# Substitutions in a minibinder against a DUF4375 domain-containing protein

The target was a DUF4375 domain-containing protein from Burkholderiaceae.

Target sequence: MTCTQEQFLKDVGAHAMTVVRDSGTDRHIKFRNTDGGSPYWFEILTWPGALCIRGDMGTYVFSRLADMFEFFRTDDRGDPAKLYINRGYWCEKLQAVDSDGYGRGRADEFSYEKFEKRVKERVESHLEDAEISDERRTELMAEIQEEILSPVLDHRDEGDAFRRMSDFHARDFPDLFADCWEWNCKEYTFHFVWNLYAIAWAIRQYDAAKKATADSLENQNA

Starting binder sequence: DDEEEREEIKEEIKDISKSILKVLFRAQRESGDDDAEVRDLIQLALYIFHYVQSHDLSVDDLERIYDRLEDLYEYVQERFQRRRRRR

All structures and outcomes were computed rather than measured, with each effect derived by comparing predicted interfaces.

## S17K/R29S

Predicted affinity following S17K/R29S was far lower than for the starting design, which remained the current lead. In the binder's first helix, Ser17 had rested against target Trp181, and Arg29 had formed a salt bridge with target Asp167. The variant could not be placed reliably. Lysine may have crowded the tryptophan, and serine could not replace the charge pair.

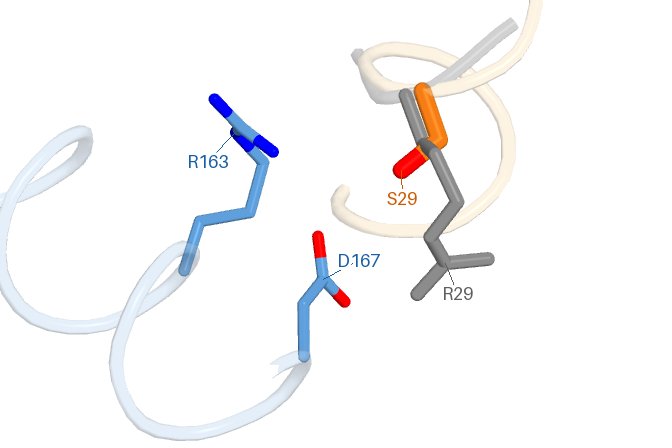
R29S laid onto the earlier design's pose near target Arg163 and Asp167, with the old side chain gray, the new one orange and target residues blue. Here and below, any dashes link polar atoms that lie close in one sampled model; a bond that most other predictions lack is treated as absent in the text.

## F25V/D33E/L46Q

F25V/D33E/L46Q pushed predicted binding sharply downward, leaving no dependable pose. Binder Phe25 (first helix) and Leu46 (second helix) had both packed against target Phe162, while loop residue Asp33 paired with target Arg163. Shrinking one hydrophobic side chain and making the other polar plausibly undid their shared packing.

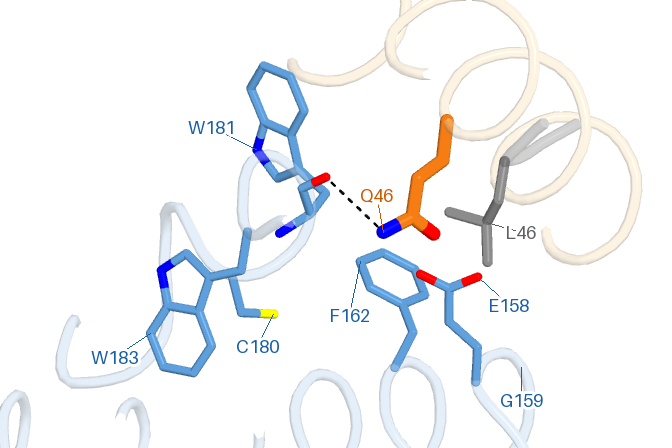
L46Q beside target Glu158, Phe162, Trp181 and Trp183.

## K14R

The predicted effect of K14R on binding was neutral, and it was not retained. In the first helix, arginine preserved lysine's packing on target Trp181 and Glu182 and its salt bridge to Glu182, while also reaching Asp179. Binder His50, however, lost its hydrogen bond to the Trp181 backbone, perhaps offsetting that addition.

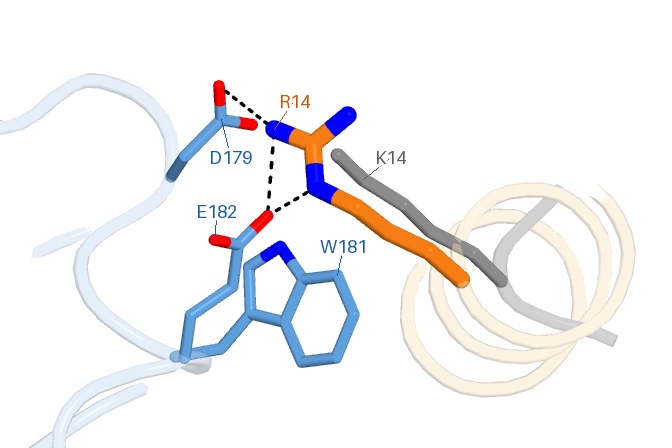
K14R beside target Asp179, Trp181 and Glu182.

## F25Y/R29N/H50Q

Against the current lead, the computed outcome for F25Y/R29N/H50Q was a heavy loss, with no trustworthy binding arrangement. The substitutions added a hydroxyl to the binder ring lying against target Phe162, removed the charge facing target Asp167, and replaced the second-helix histidine that had hydrogen-bonded to the backbone of target Trp181 and Trp183. Their effects could not be separated.

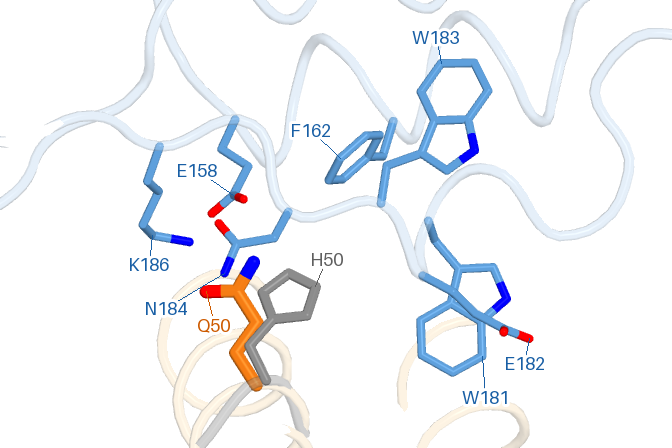
H50Q laid onto the earlier design's pose near target Trp181, Glu182, Trp183 and Asn184.

## F25Q

Modelling placed F25Q far below the current lead. Binder Phe25 had lain across Phe162, Arg163 and Ser166 on a target helix, and its replacement alone left the pose unresolved. A flexible, polar amide was probably a poor substitute for a flat hydrophobic ring on this surface.

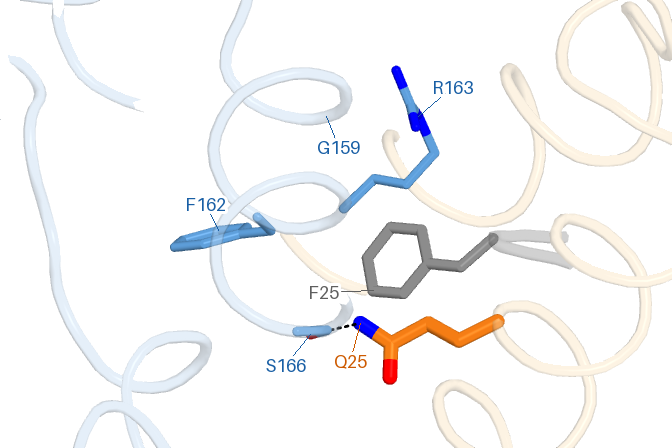
F25Q beside target Phe162, Arg163 and Ser166.

## D40Y/I42Q/F49L

With D40Y/I42Q/F49L, the binder was expected to grip much more loosely than the current lead, and its placement became uncertain. In its second helix, Asp40 had made no persistent contact, Ile42 had grazed target Gly159, and Phe49 had packed on target Trp181 and Glu182. Losing that aromatic ring was one plausible cause, although a polar residue at 42 might also have disturbed the binder's own packing.

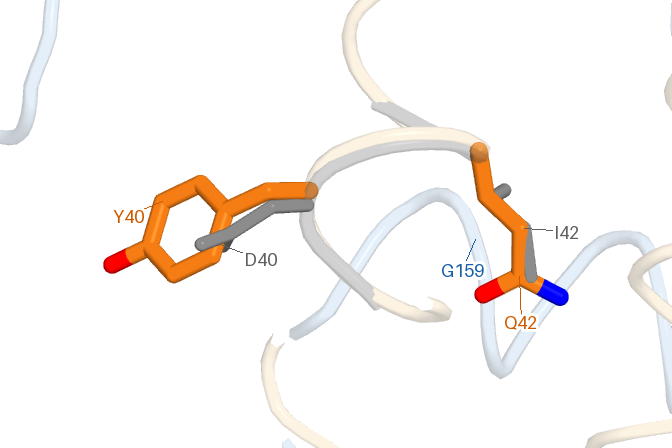
D40Y/I42Q laid onto the earlier design's pose near target Gly159.

## Q28D

Predicted affinity following Q28D was essentially unchanged, so glutamine stayed. This first-helix position exchanged a hydrogen bond to target Arg163 for a salt bridge and kept its packing there, while binder Arg39 gained a salt bridge to target Asp157. The new charge pairs may only have repaid the cost of displacing water.

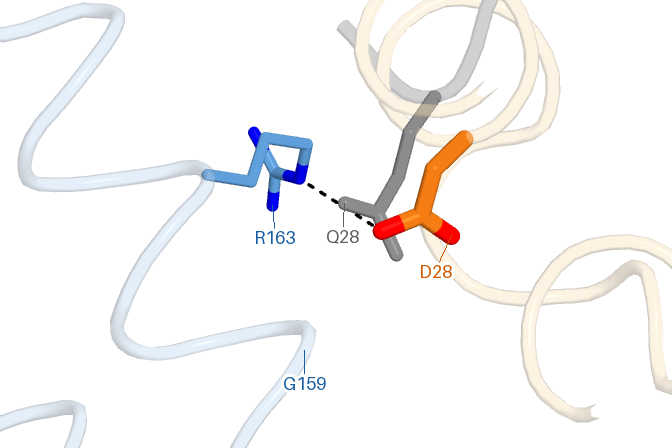
Q28D beside target Gly159 and Arg163.

## R29K/L46I

R29K/L46I moved predicted binding downward, and no convincing pose emerged. Binder Arg29 had paired with target Asp167, and Leu46 had fitted against target Glu158, Phe162 and Trp181. Because charge and hydrophobicity were conserved, the result suggested that reach or shape mattered at one or both positions.

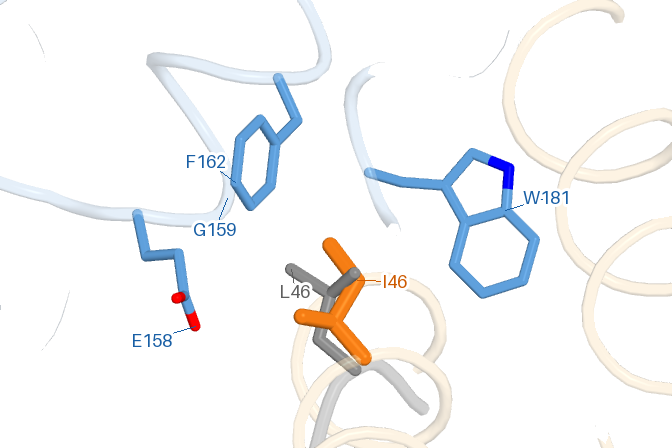
L46I beside target Glu158, Phe162 and Trp181.

## K14R/D33Y

K14R/D33Y was predicted to favor binding and became the current lead. In the binder's loop, Asp33 had paired with target Arg163 but sat close to the like-charged Asp160. Tyrosine gave up that salt bridge, removed the repulsion and packed on target His155, Asp157 and Asp160. Arg14 again reached target Asp179, while binder Leu46 lost its packing on Trp181 and His50 its bond to that residue's backbone. Since K14R alone had been neutral, the gain probably came from Tyr33, by itself or together with Arg14.

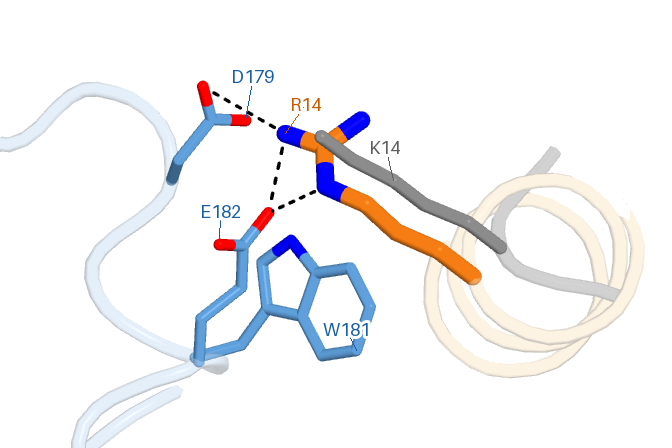
K14R beside target Asp179, Trp181 and Glu182.

## S17T

Relative to the current lead, the computed outcome for S17T was a gain, and it was carried forward. Both serine and threonine packed against target Trp181. With no new partner involved, threonine's extra methyl group presumably filled the space beside the indole ring more closely.

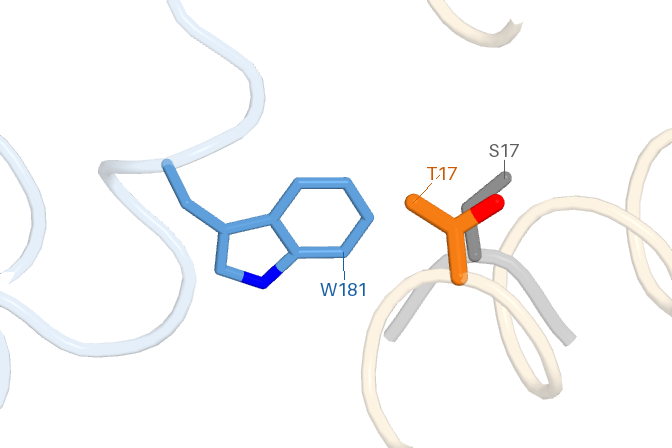
S17T beside target Trp181.

## F25H

The predictions ranked F25H far beneath the current lead and gave it no settled position on the target. Histidine kept an aromatic ring where the binder had met target Phe162, Arg163 and Ser166, but a smaller and more polar one. Aromaticity alone appeared insufficient.

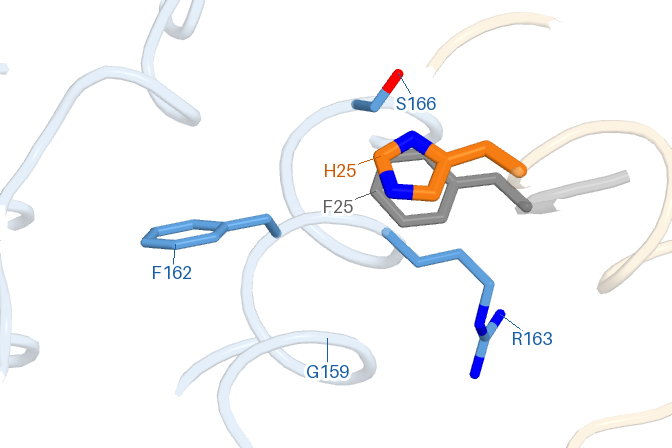
F25H beside target Phe162, Arg163 and Ser166.

## L21A/Y33D

Once L21A/Y33D was made, the modelled grip was much looser than that of the current lead, and the pose was unreliable. Alanine truncated a first-helix leucine that had packed on target Trp181, while aspartate restored a negative charge where tyrosine had met target Asp157 and Asp160. The starting design had held its pose with Asp33, which suggested that losing Leu21 contributed.

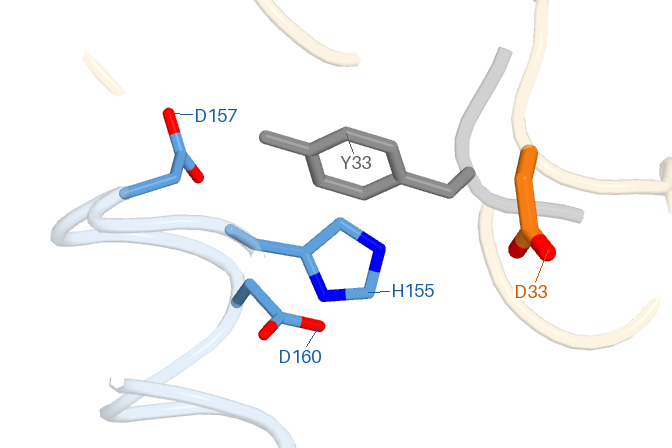
Y33D laid onto the earlier design's pose near target His155, Asp157 and Asp160.

## R14N/Y33F/H50S

Computed affinity following R14N/Y33F/H50S was much lower. Binder Asn14 still touched target Trp181 but lacked arginine's salt bridges to Asp179 and Glu182. Binder His50 had by then been bonding to the backbone of target Glu182 and Trp183 and packing on Asn184, whereas serine only brushed Lys186. Phe33 retained tyrosine's partners, so positions 14 and 50 were the likelier causes.

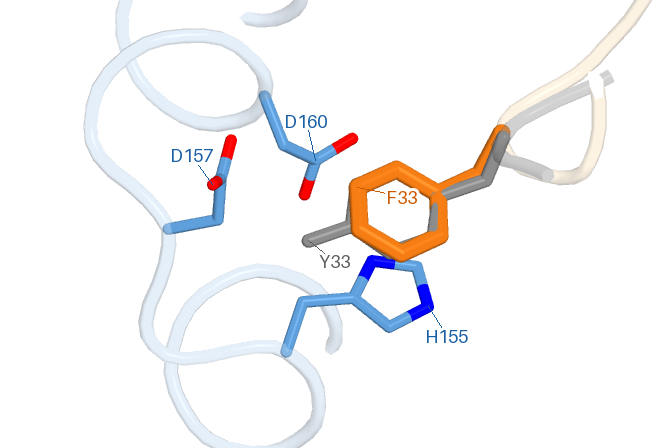
Y33F beside target His155, Asp157 and Asp160.

## R14M/F49G/H50L

R14M/F49G/H50L drove predicted binding steeply down, and no credible complex was obtained. All three binder positions had engaged the target segment from Asp179 to Asn184. Methionine lacked the charge, glycine removed the ring against Trp181 and Glu182, and leucine's side chain could not form hydrogen bonds. Glycine may also have destabilized the second helix.

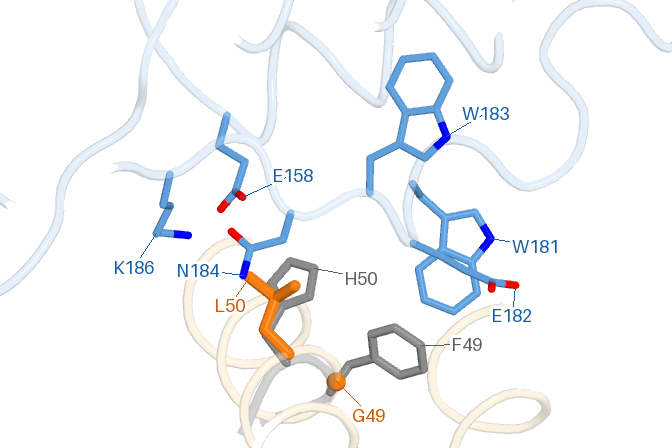
H50L and F49G laid onto the earlier design's pose near target Trp181, Glu182, Trp183 and Asn184.

## R14M/Y33K

The predicted effect of R14M/Y33K was strongly unfavorable. Binder Met14 kept contact with target Trp181 but lost the salt bridges to Asp179 and Glu182. Binder Lys33 found no lasting partner, despite the acidic residues against which tyrosine had packed. A complementary charge thus did not appear to replace the ring, although either substitution could have caused the decline.

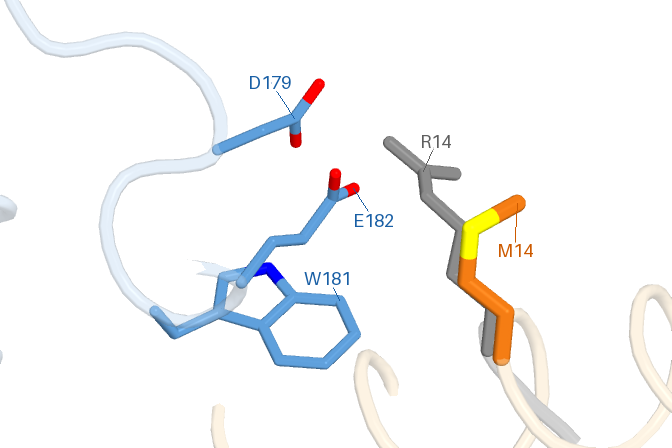
R14M beside target Asp179, Trp181 and Glu182.

## F25I/L46F

The modelled outcome for F25I/L46F was a large loss against the current lead, with the binder's position left in doubt. Binder Phe25 and Leu46 had shared target Phe162, and Leu46 had also touched Glu158. Both positions stayed hydrophobic, so the patch seemed to require particular shapes as well as nonpolar surface.

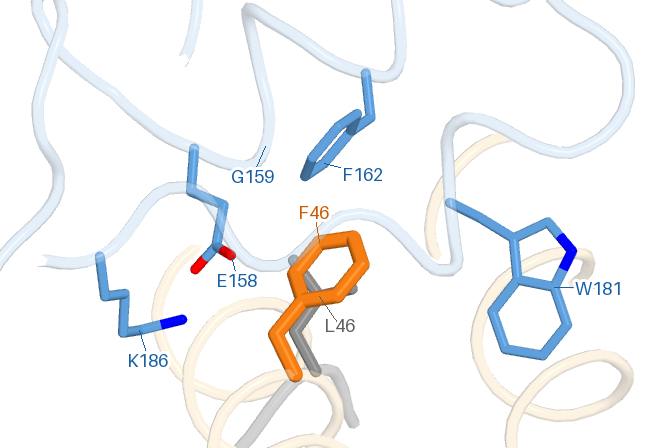
L46F beside target Glu158, Phe162, Trp181 and Lys186.

## D35N/Y47N/Y51R

Modelling placed D35N/Y47N/Y51R above the current lead, and all three substitutions were kept. None of the original binder residues, Asp35 in the loop or Tyr47 and Tyr51 in the second helix, had contacted the target consistently. Afterwards only Asn47 did so, lightly, at Lys186. Elsewhere, binder Gln43 gained a hydrogen bond to target Glu158, and His50 gained packing on Trp183 and a hydrogen bond to Lys186. The benefit may therefore have been indirect, or partly due to added positive charge near an acidic surface, and no single substitution could be credited.

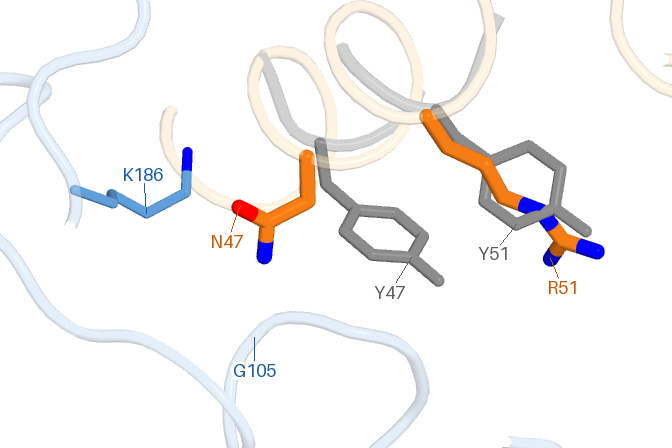
Y47N/Y51R near target Gly105 and Lys186.

## The resulting design

The best design carried K14R/S17T/D33Y/D35N/Y47N/Y51R. It was predicted to bind far better than the starting design, through a confidently modelled interface.

Final binder sequence: DDEEEREEIKEEIRDITKSILKVLFRAQRESGYDNAEVRDLIQLALNIFHRVQSHDLSVDDLERIYDRLEDLYEYVQERFQRRRRRR

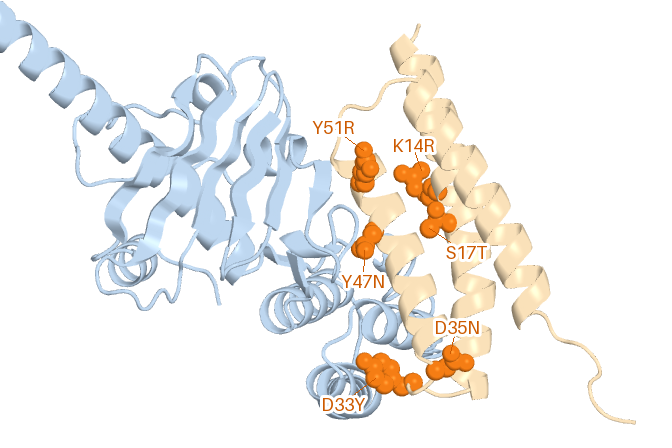
The whole final complex, with the target pale blue, the binder pale orange and side chains that differ from the start as orange spheres.

## What the predictions favored

The predictions favored close packing around two target aromatics. Trp181 was met by binder residues 14, 17, 18, 21 and 49, with threonine preferred to serine at 17. Phe162 was met by Phe25 and Leu46. Phe25 was the clearest requirement, since every variant replacing it fared far worse, including two that changed nothing else. The evidence for keeping Leu21, Leu46 and Phe49 came only from combined substitutions.

Around this core, the favored designs placed positive side chains opposite target acids: arginine or lysine at 14 for Glu182, Lys18 for Asp179 and Arg29 for Asp167. They used Tyr33 against target His155, Asp157 and Asp160, Gln43 to bond with Glu158, and His50 to bond with the Trp183 backbone and Lys186. Either glutamine or aspartate at 28 suited target Arg163.

The predictions argued against shrinking, reshaping or adding polarity to the binder's large hydrophobic contacts, removing the charge at 14 or 29, replacing His50, or putting a charged residue at 33. Additional salt bridges alone brought no predicted gain.